The target was bacterial phosphoribosylglycinamide formyltransferase, represented by this sequence: MEGSHKTISSAAGLALLHQVRDVCRELPESVEKVDGFGHTTFRVGDKPFVFMGEQADGVSISVKADKETQAFLLEKGPYTRTPYIGQHGWVSVSPPEGVPWEELRELIVEGYGRTAPKRLLKKLLDGGKLSSEGQG

The starting binder was this nanobody (VHH): QVQLVESGGGLVQPGGSLRLSCAASGRALMAIIMNWVRQPPGKGLEWVSGIFFFSGVTTYADSVEGRFTIIRDNDKKMVYLQMTSLKTEDTAVYYCARTGNDLGIIKYEGQGTQVTVSS

A model of the two together, with the target as the first chain:
């Protein structure tokens, strides 16, 4: 039975999903799972920080923020409160074409930072390679 | 142009304190993770501390945890490193750095600020 899945199948949706997968591959112990509602989710410690889905009106992406960041994004647009979980600081955009990828990428990484235990955040940052870009 | 400017370094005795500053300029900077890294004399760069800019989640290298505090001020576009209980091994040039597009790469752009801990 396939009727309960919000399968991402459009070219634009799959392109966004590829970008999200690329970012999450760099996030320690993040896992892609389809949830009980058919969303493609990205999780750490079995807690989600990204949801994605696709319906007749296109692909959507939801990211875990906090209430302060949520208020800013709602005012700026084109974000809306995520249904059912928006009281926990989640925001959504559907369709995401009006949002630069770099902005979404930053929100995804921030959501991971809010969700992951401290040891994984240390692993991400302490394990990074140091690179100079304008050292004089 | 340099978009991050470090300041606040100096000469201090062991056990002393310093507060480093990092000012963002130009059209910088919505880097989601800001970091302090340091280069001790004759050694490579090492990561010191990081802060998620919006959430404020912080983390520290084991060698500085409990002695250093990373602080942000979003209104002033400033990141600070409050250093206390300084040791001679903290002597280094300190750089403000951002996590770039590749999360495994931490990028620094400024000239850094010298911290010297010496009797």
């Amino acid at each position: 039975m396939e009727g309960s899945h919000k399968t991402i199948s459009s070219a634009a949706g799959l392109a966004l999903l590829h970008q999200v997968r690329d970012v999450c591959r760099e996030l320690p112990e993040s896992v892609e799972k389809v949830d009980g509602f058919g969303h493609t989710t990205f999780r750490v410690g079995d807690k989600p920080f990204v949801f994605m889905g696709e319906q007749a009106d296109g692909v959507s992406i939801s990211v875990k923020a906090d209430k302060e960041t949520q208020a800013f994004l709602l005012e700026k647009g084109p974000y809306t409160r995520t249904p059912y979980i928006g009281q926990h600081g989640w925001v959504s955009v559907s369709p995401p074409e009006g949002v630069p990828w770099e902005e979404l990428r930053e929100l995804i990484v921030e959501g991971y930072g809010r969700t992951a235990p401290k040891r994984l955040l240390k692993k991400l940052l302490d394990g990074g390679k140091l690179s100079s870009e304008g050292q004089g | 142009q340099v978009q991050l400017v470090e300041s606040g370094g100096g000469l201090v005795q062991p056990g002393g304190s310093l507060r480093l500053s990092c000012a963002a300029s130009g059209r910088a900077l919505m880097a989601i993770i800001m970091n302090w890294v340091r280069q001790p004399p004759g050694k490579g760069l090492e990561w010191v501390s990081g802060i998620f800019f919006f959430s404020g989640v912080t983390t520290y290298a084991d060698s500085v945890e409990g002695r250093f505090t990373i602080i942000r001020d979003n209104d002033k576009k400033m990141v600070y490193l409050q250093m206390t209980s300084l040791k001679t091994e903290d002597t280094a040039v300190y750089y403000c750095a951002r996590t770039g597009n590749d999360l495994g790469i931490i990028k620094y752009e400024g000239q850094g600020t010298q911290v010297t801990v010496s009797s």

Residues are numbered sequentially along each chain, not by an antibody scheme. All structures and binding effects described here were computed, and none was measured.

The site combined a helical surface with a short strand. On the helices, binder I32, F52 and L103 gathered around target V109, while binder I33, W47 and T59 covered target L125. The binder's CDR2 loop hydrogen-bonded to target E110. Its CDR3 loop paired backbone to backbone with the target strand K129 to S131, whose L130 lay against binder V37, L45 and I106. Each variant was built on the best design so far, the incumbent, and compared with it.

S55Y replaced a CDR2 serine that hydrogen-bonded to target E110 through both backbone and side chain and rested against target R114. The variant was predicted to bind more weakly. It could not be placed reliably on the target, but a tyrosine ring was probably too large to reproduce the serine's short polar contact.

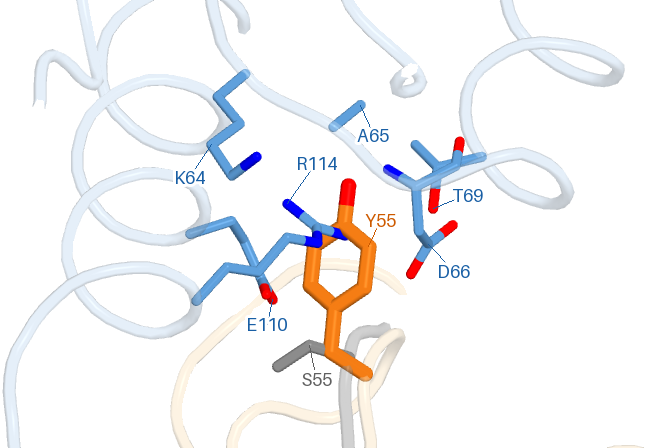
S55Y is overlaid on the earlier pose near target D66, T69, E110 and R114, with the old side chain gray, the new one orange and the target's residues blue. Only one of the repeated predictions is pictured each time, with dashes for its possible hydrogen bonds; the text follows the consensus of the predictions, so the two can differ.

G50V/F53D changed two binder residues that only grazed the target, G50 at L125 and F53 at E110. Predicted affinity fell, and the binding geometry became uncertain. Valine may have crowded the interface, or aspartate may have been repelled by the nearby glutamate, but the two effects were not separated.

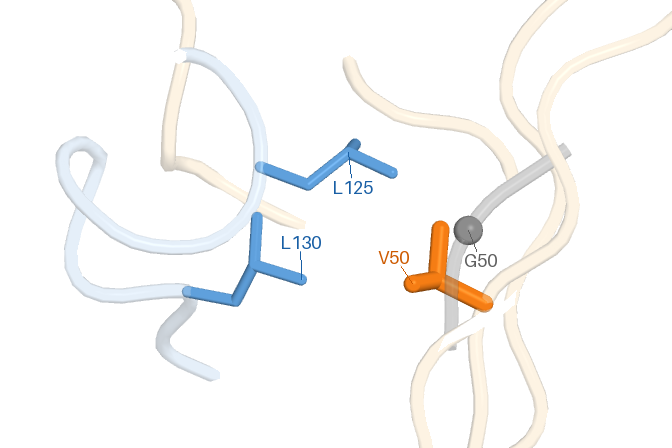
G50V is shown with target L125 and L130.

I32L altered a CDR1 residue that lay against target E106 and V109. The mutation was computed to be unfavorable, and no dependable pose emerged. Because leucine differs from isoleucine only in where it branches, this contact probably depended on shape as well as hydrophobicity.

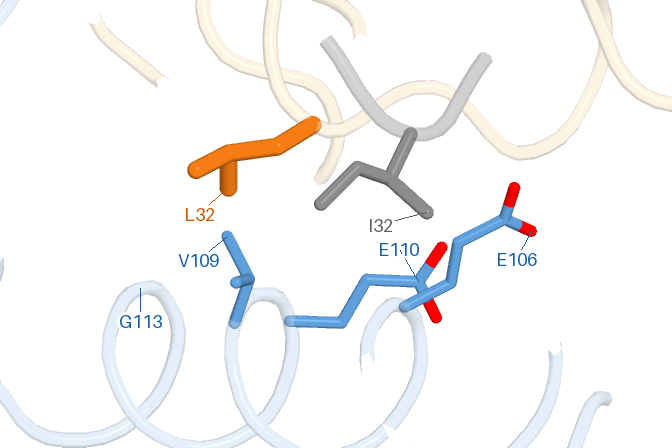
I32L is shown with target E106, V109, E110 and G113.

N101R/K107R changed two CDR3 residues. The backbone of N101 had hydrogen-bonded to target R105, and K107 had formed a salt bridge with target E133. Predicted affinity rose, and this variant replaced the starting design as the incumbent. Both interactions survived, and R101 added packing and a salt bridge with target E102. That new charge pair was a plausible source of the gain, although neither mutation was tried alone.

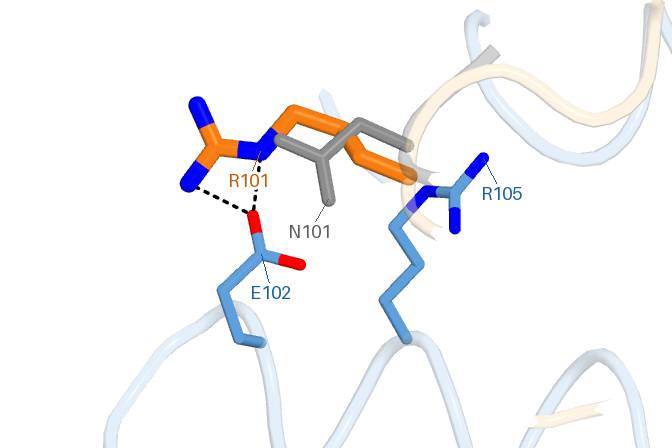
N101R is shown with target E102 and R105.

F53K replaced a CDR2 phenylalanine that, in this incumbent, engaged target E110 through its backbone. The variant ranked better and was carried forward. Lysine kept that hydrogen bond, while binder G100 lost its bond to target R105. The contacts did not explain the gain, though a positive charge may have suited this acidic stretch of helix.

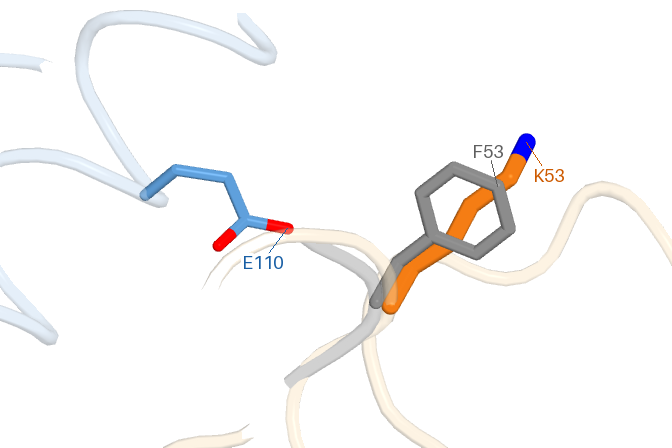
F53K is shown with target E110.

I106W/Y108Q changed the binder's strand-pairing segment. I106 had made backbone bonds with target K129 and S131 and touched L130, while Y108 had bonded to target S131 and E133 and lain along S131 and S132. Predicted affinity was essentially unchanged, so the incumbent stayed. W106 hydrogen-bonded to the backbone of target L125 and met D126 and G128, whereas Q108 made no lasting contact. The new interactions may have offset the lost pairing.

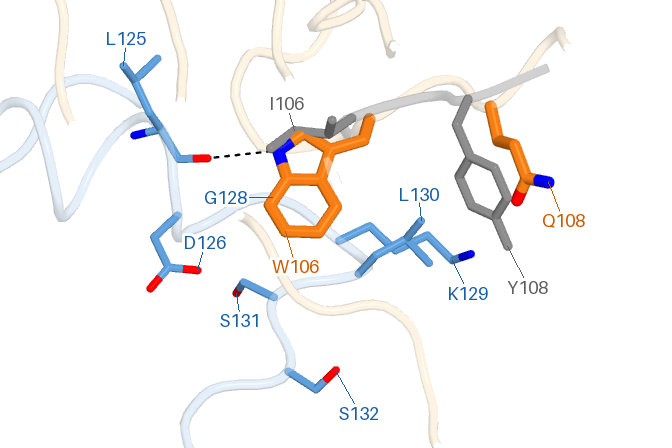
I106W/Y108Q is shown with target L125, D126 and G128 through S132.

L103N replaced a CDR3 leucine that nestled against target E26 and V109 and made a backbone hydrogen bond to E26. Predicted affinity fell sharply, with no reliable pose. Asparagine is close to leucine in size but polar, which suggested that this spot needed a hydrophobic side chain.

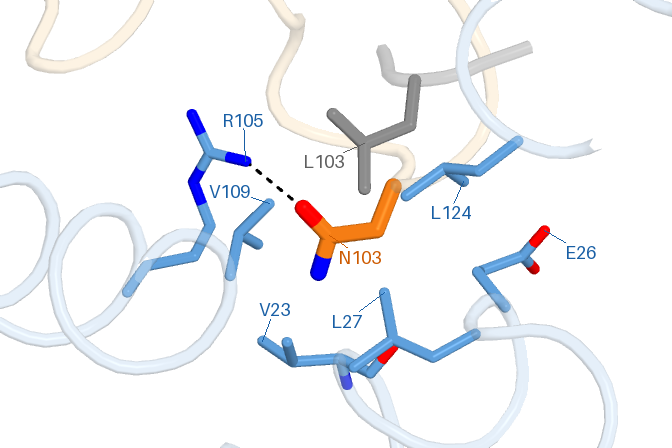
L103N is shown with target V23, E26, L27 and V109.

L103Y put an aromatic ring in place of the same leucine, beside target E26 and V109. This variant was predicted to bind far more weakly, and its placement was uncertain. Tyrosine offers plenty of nonpolar surface, so its bulk, flat shape or hydroxyl group was the likely problem.

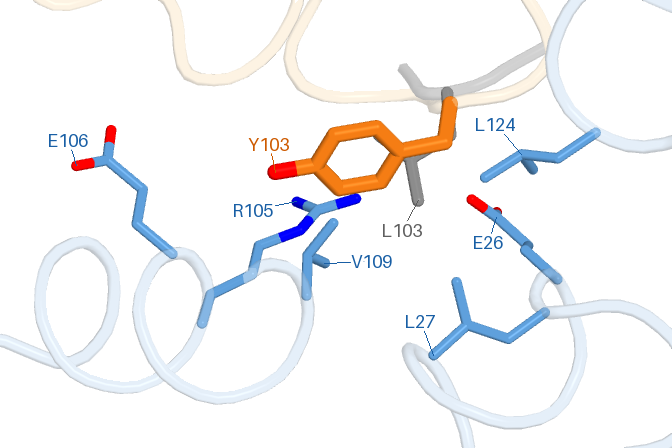
L103Y is shown with target E26, L27, R105 and V109.

R101P/G104S replaced the binder arginine that contacted target E102 and R105, along with a glycine paired with the backbone of target K129. The variant ranked worse. Both positions kept their backbone hydrogen bonds, but the salt bridge and packing with E102 disappeared. Either that loss or the replacement of a flexible glycine could have been responsible.

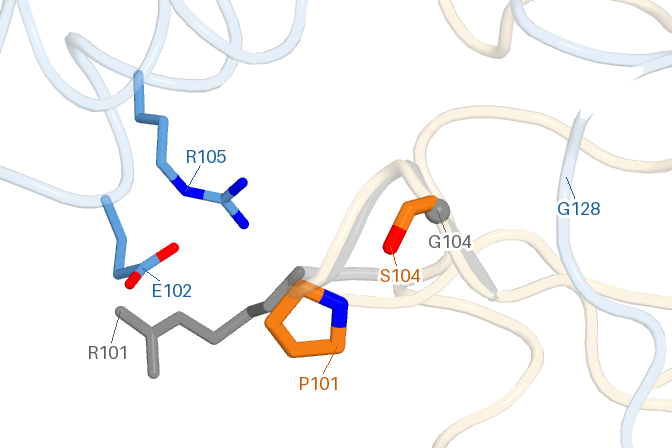
R101P/G104S is shown with target E102, R105 and G128.

M30K changed a CDR1 methionine at the rim of the interface, in faint contact with target E106. Predicted affinity increased, making this the incumbent. Lysine remained just as peripheral, although binder R101 now leaned on target R105. Longer-range attraction to the acidic helix was a possible explanation.

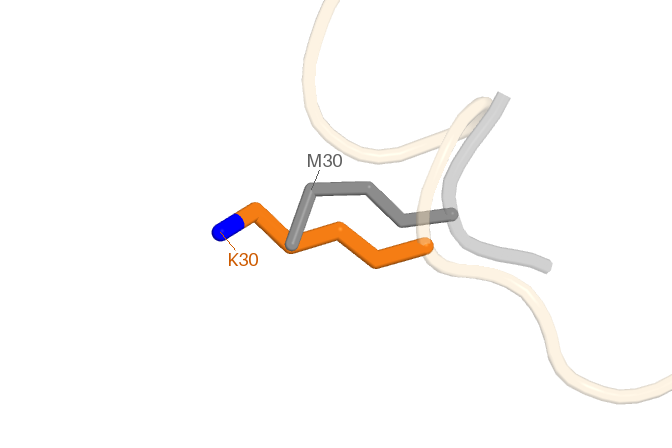
M30K is shown with no target residue close enough to draw.

G100R/Y108R replaced a binder glycine that had no stable target contact and the tyrosine that ran along target S131 to E133. The pair was computed to be unfavorable. R100 only brushed target R105, and R108 made backbone bonds with target S131 and G134 without the tyrosine's packing. Binder V37 also lost target L130, and binder R98 lost its salt bridge to target E133, suggesting that the arginines had shifted this end of the target.

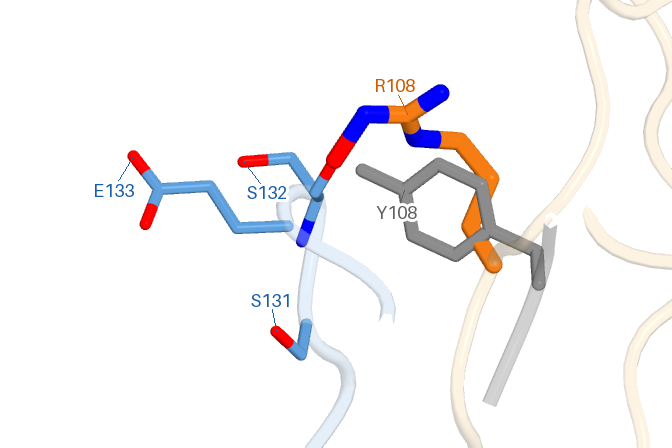
Y108R is shown with target S131, S132 and E133.

R107T shortened a CDR3 arginine that by then only skimmed target S131 and E133. The variant ranked about the same and was not kept. Threonine made equally marginal contacts, so this side chain appeared to contribute little.

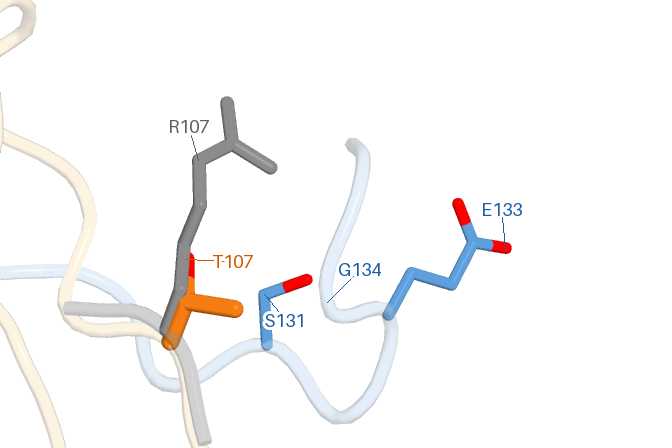
R107T is shown with target S131, E133 and G134.

G50L/T59M enlarged two binder residues facing the same helix. G50 had lightly touched target L125, and T59 had rested on target L121 and L125. Predicted affinity decreased greatly, and no trustworthy pose was found. Crowding seemed likely, since both variants that enlarged G50 ranked worse, but each carried a second mutation.

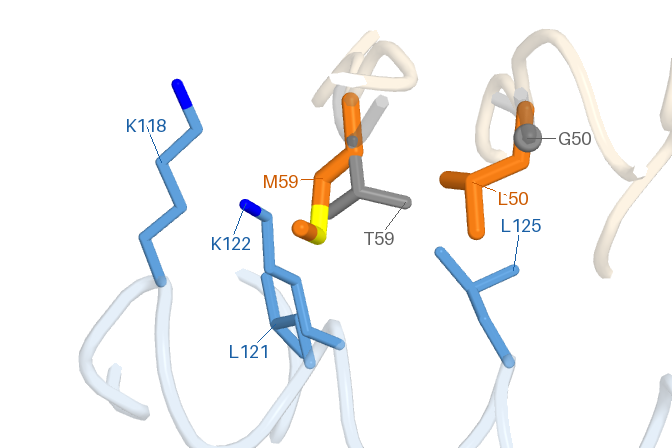
G50L/T59M is shown with target K118, L121, K122 and L125.

I106Y replaced the binder isoleucine that sat on target L130 and paired with K129 and S131. The variant ranked far worse. Tyrosine kept those interactions, touched target L125 and G128, and hydrogen-bonded to the L125 backbone. Elsewhere, binder R98 lost its salt bridge with target E133, and binder R101 no longer packed against target R105. These changes did not clearly explain so large a penalty, and neither did size alone, because tryptophan had been tolerated here alongside Y108Q.

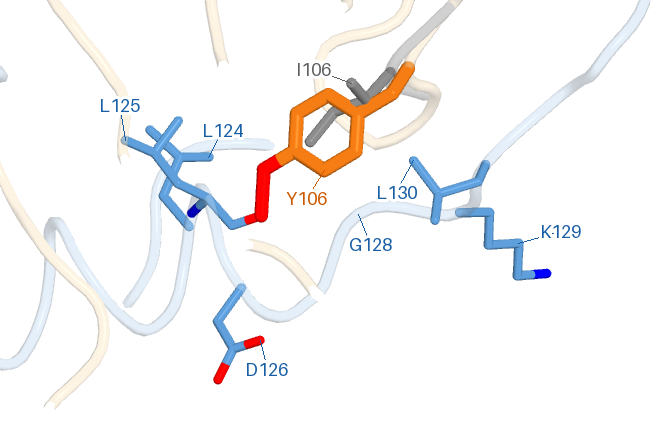
I106Y is shown with target L125, G128, K129 and L130.

K53N/R98Y removed two positive charges from the binder. K53 had made a backbone bond to target E110, and R98 a salt bridge with target E133. The variant was predicted to bind more weakly. N53 kept its backbone bond and added a hydrogen bond to target E106, but Y98 found no steady partner. Reduced attraction to the target's glutamates was a reasonable explanation, and either mutation could have contributed.

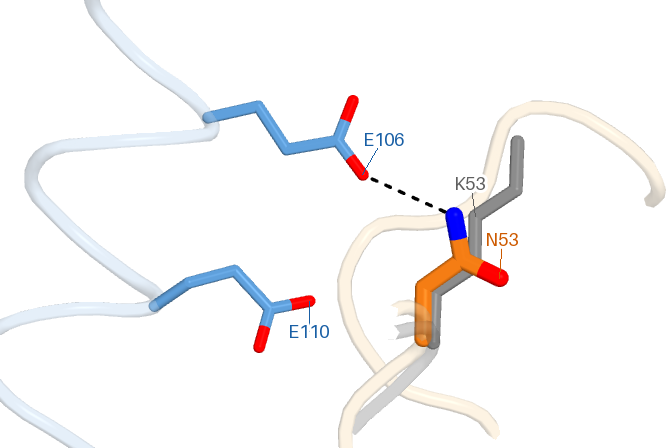
K53N is shown with target E106 and E110.

L103Y was then made in the incumbent carrying K30, where the leucine touched target E26, L27 and V109. Predicted affinity fell steeply. Tyrosine contacted target E26, R105, V109 and L124 and hydrogen-bonded to R105, but it lost the L27 contact and the backbone bond to E26. The ring probably prevented the loop from seating as it had with leucine.

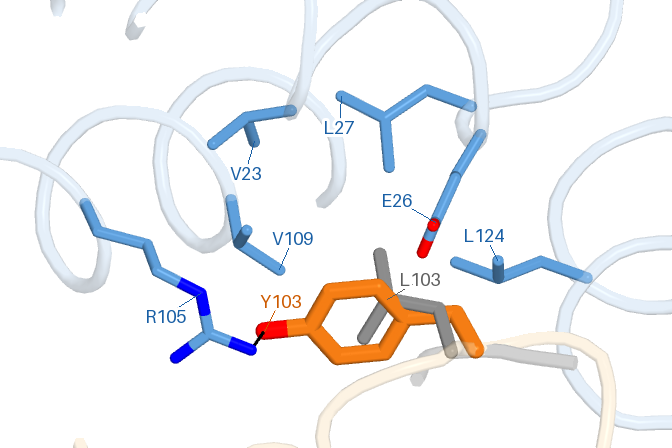
L103Y is shown with target E26, L27, R105, V109 and L124.

F54L/R101P changed a CDR2 phenylalanine that packed against target E110 and bonded to it through the backbone, plus the arginine that engaged target E102 and R105. The variant was predicted to bind more tightly and became the incumbent. L54 kept its hold on E110 and also reached target E106, which gained a salt bridge with binder K53. P101 retained only the backbone bond to R105. Leucine may have improved the fit of CDR2, or proline may have stiffened CDR3. Since R101P had ranked worse when paired with G104S, its own contribution remained unresolved, but the E102 salt bridge was evidently dispensable here.

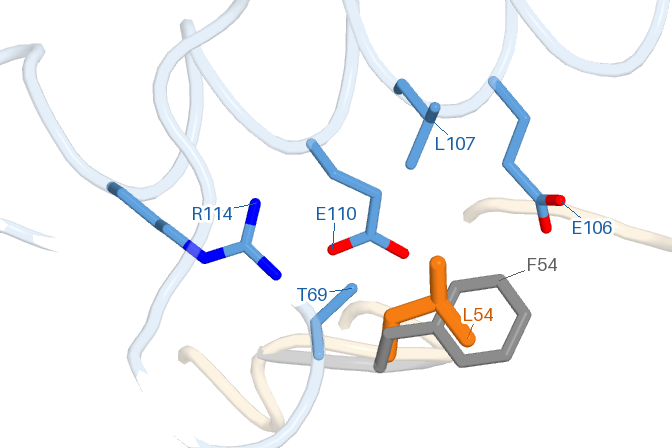
F54L is shown with target T69, E106, L107, E110 and R114.

The best design carried M30K/F53K/F54L/N101P/K107R, ranked far better than the start and had a confidently predicted interface. Its sequence was: QVQLVESGGGLVQPGGSLRLSCAASGRALKAIIMNWVRQPPGKGLEWVSGIFKLSGVTTYADSVEGRFTIIRDNDKKMVYLQMTSLKTEDTAVYYCARTGPDLGIIRYEGQGTQVTVSS

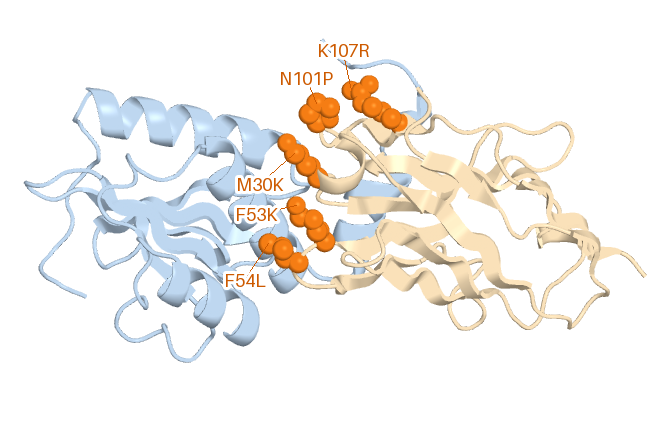
The final complex is shown with the target pale blue, the binder pale orange and the side chains that differ from the start as orange spheres.

Overall, the predictions favored a closely fitted hydrophobic core. Binder L103 and I32 were preferred over their tested replacements near target V109. Binder F52 shared that patch, I33 and W47 covered target L125, and V37 and L45 met target L130, though these were never varied. Binder G104 and I106 supplied the strand pairing. Along the acidic helix, the favored design held target E110 with the backbone of binder positions 53 to 55, using lysine at 53, leucine at 54 and a small hydrogen-bonding serine at 55, with another lysine at 30. Binder positions 101 and 107 accepted varied side chains.

The predictions argued most clearly against asparagine or tyrosine at binder position 103 and tyrosine at 106 or 55. Paired mutations also cautioned, less conclusively, against enlarging G50, T59 or the CDR3 glycines, placing an acid at 53 or removing R98. Complementary charge around the core was favored, while extra bulk within it generally was not, even when it added contacts.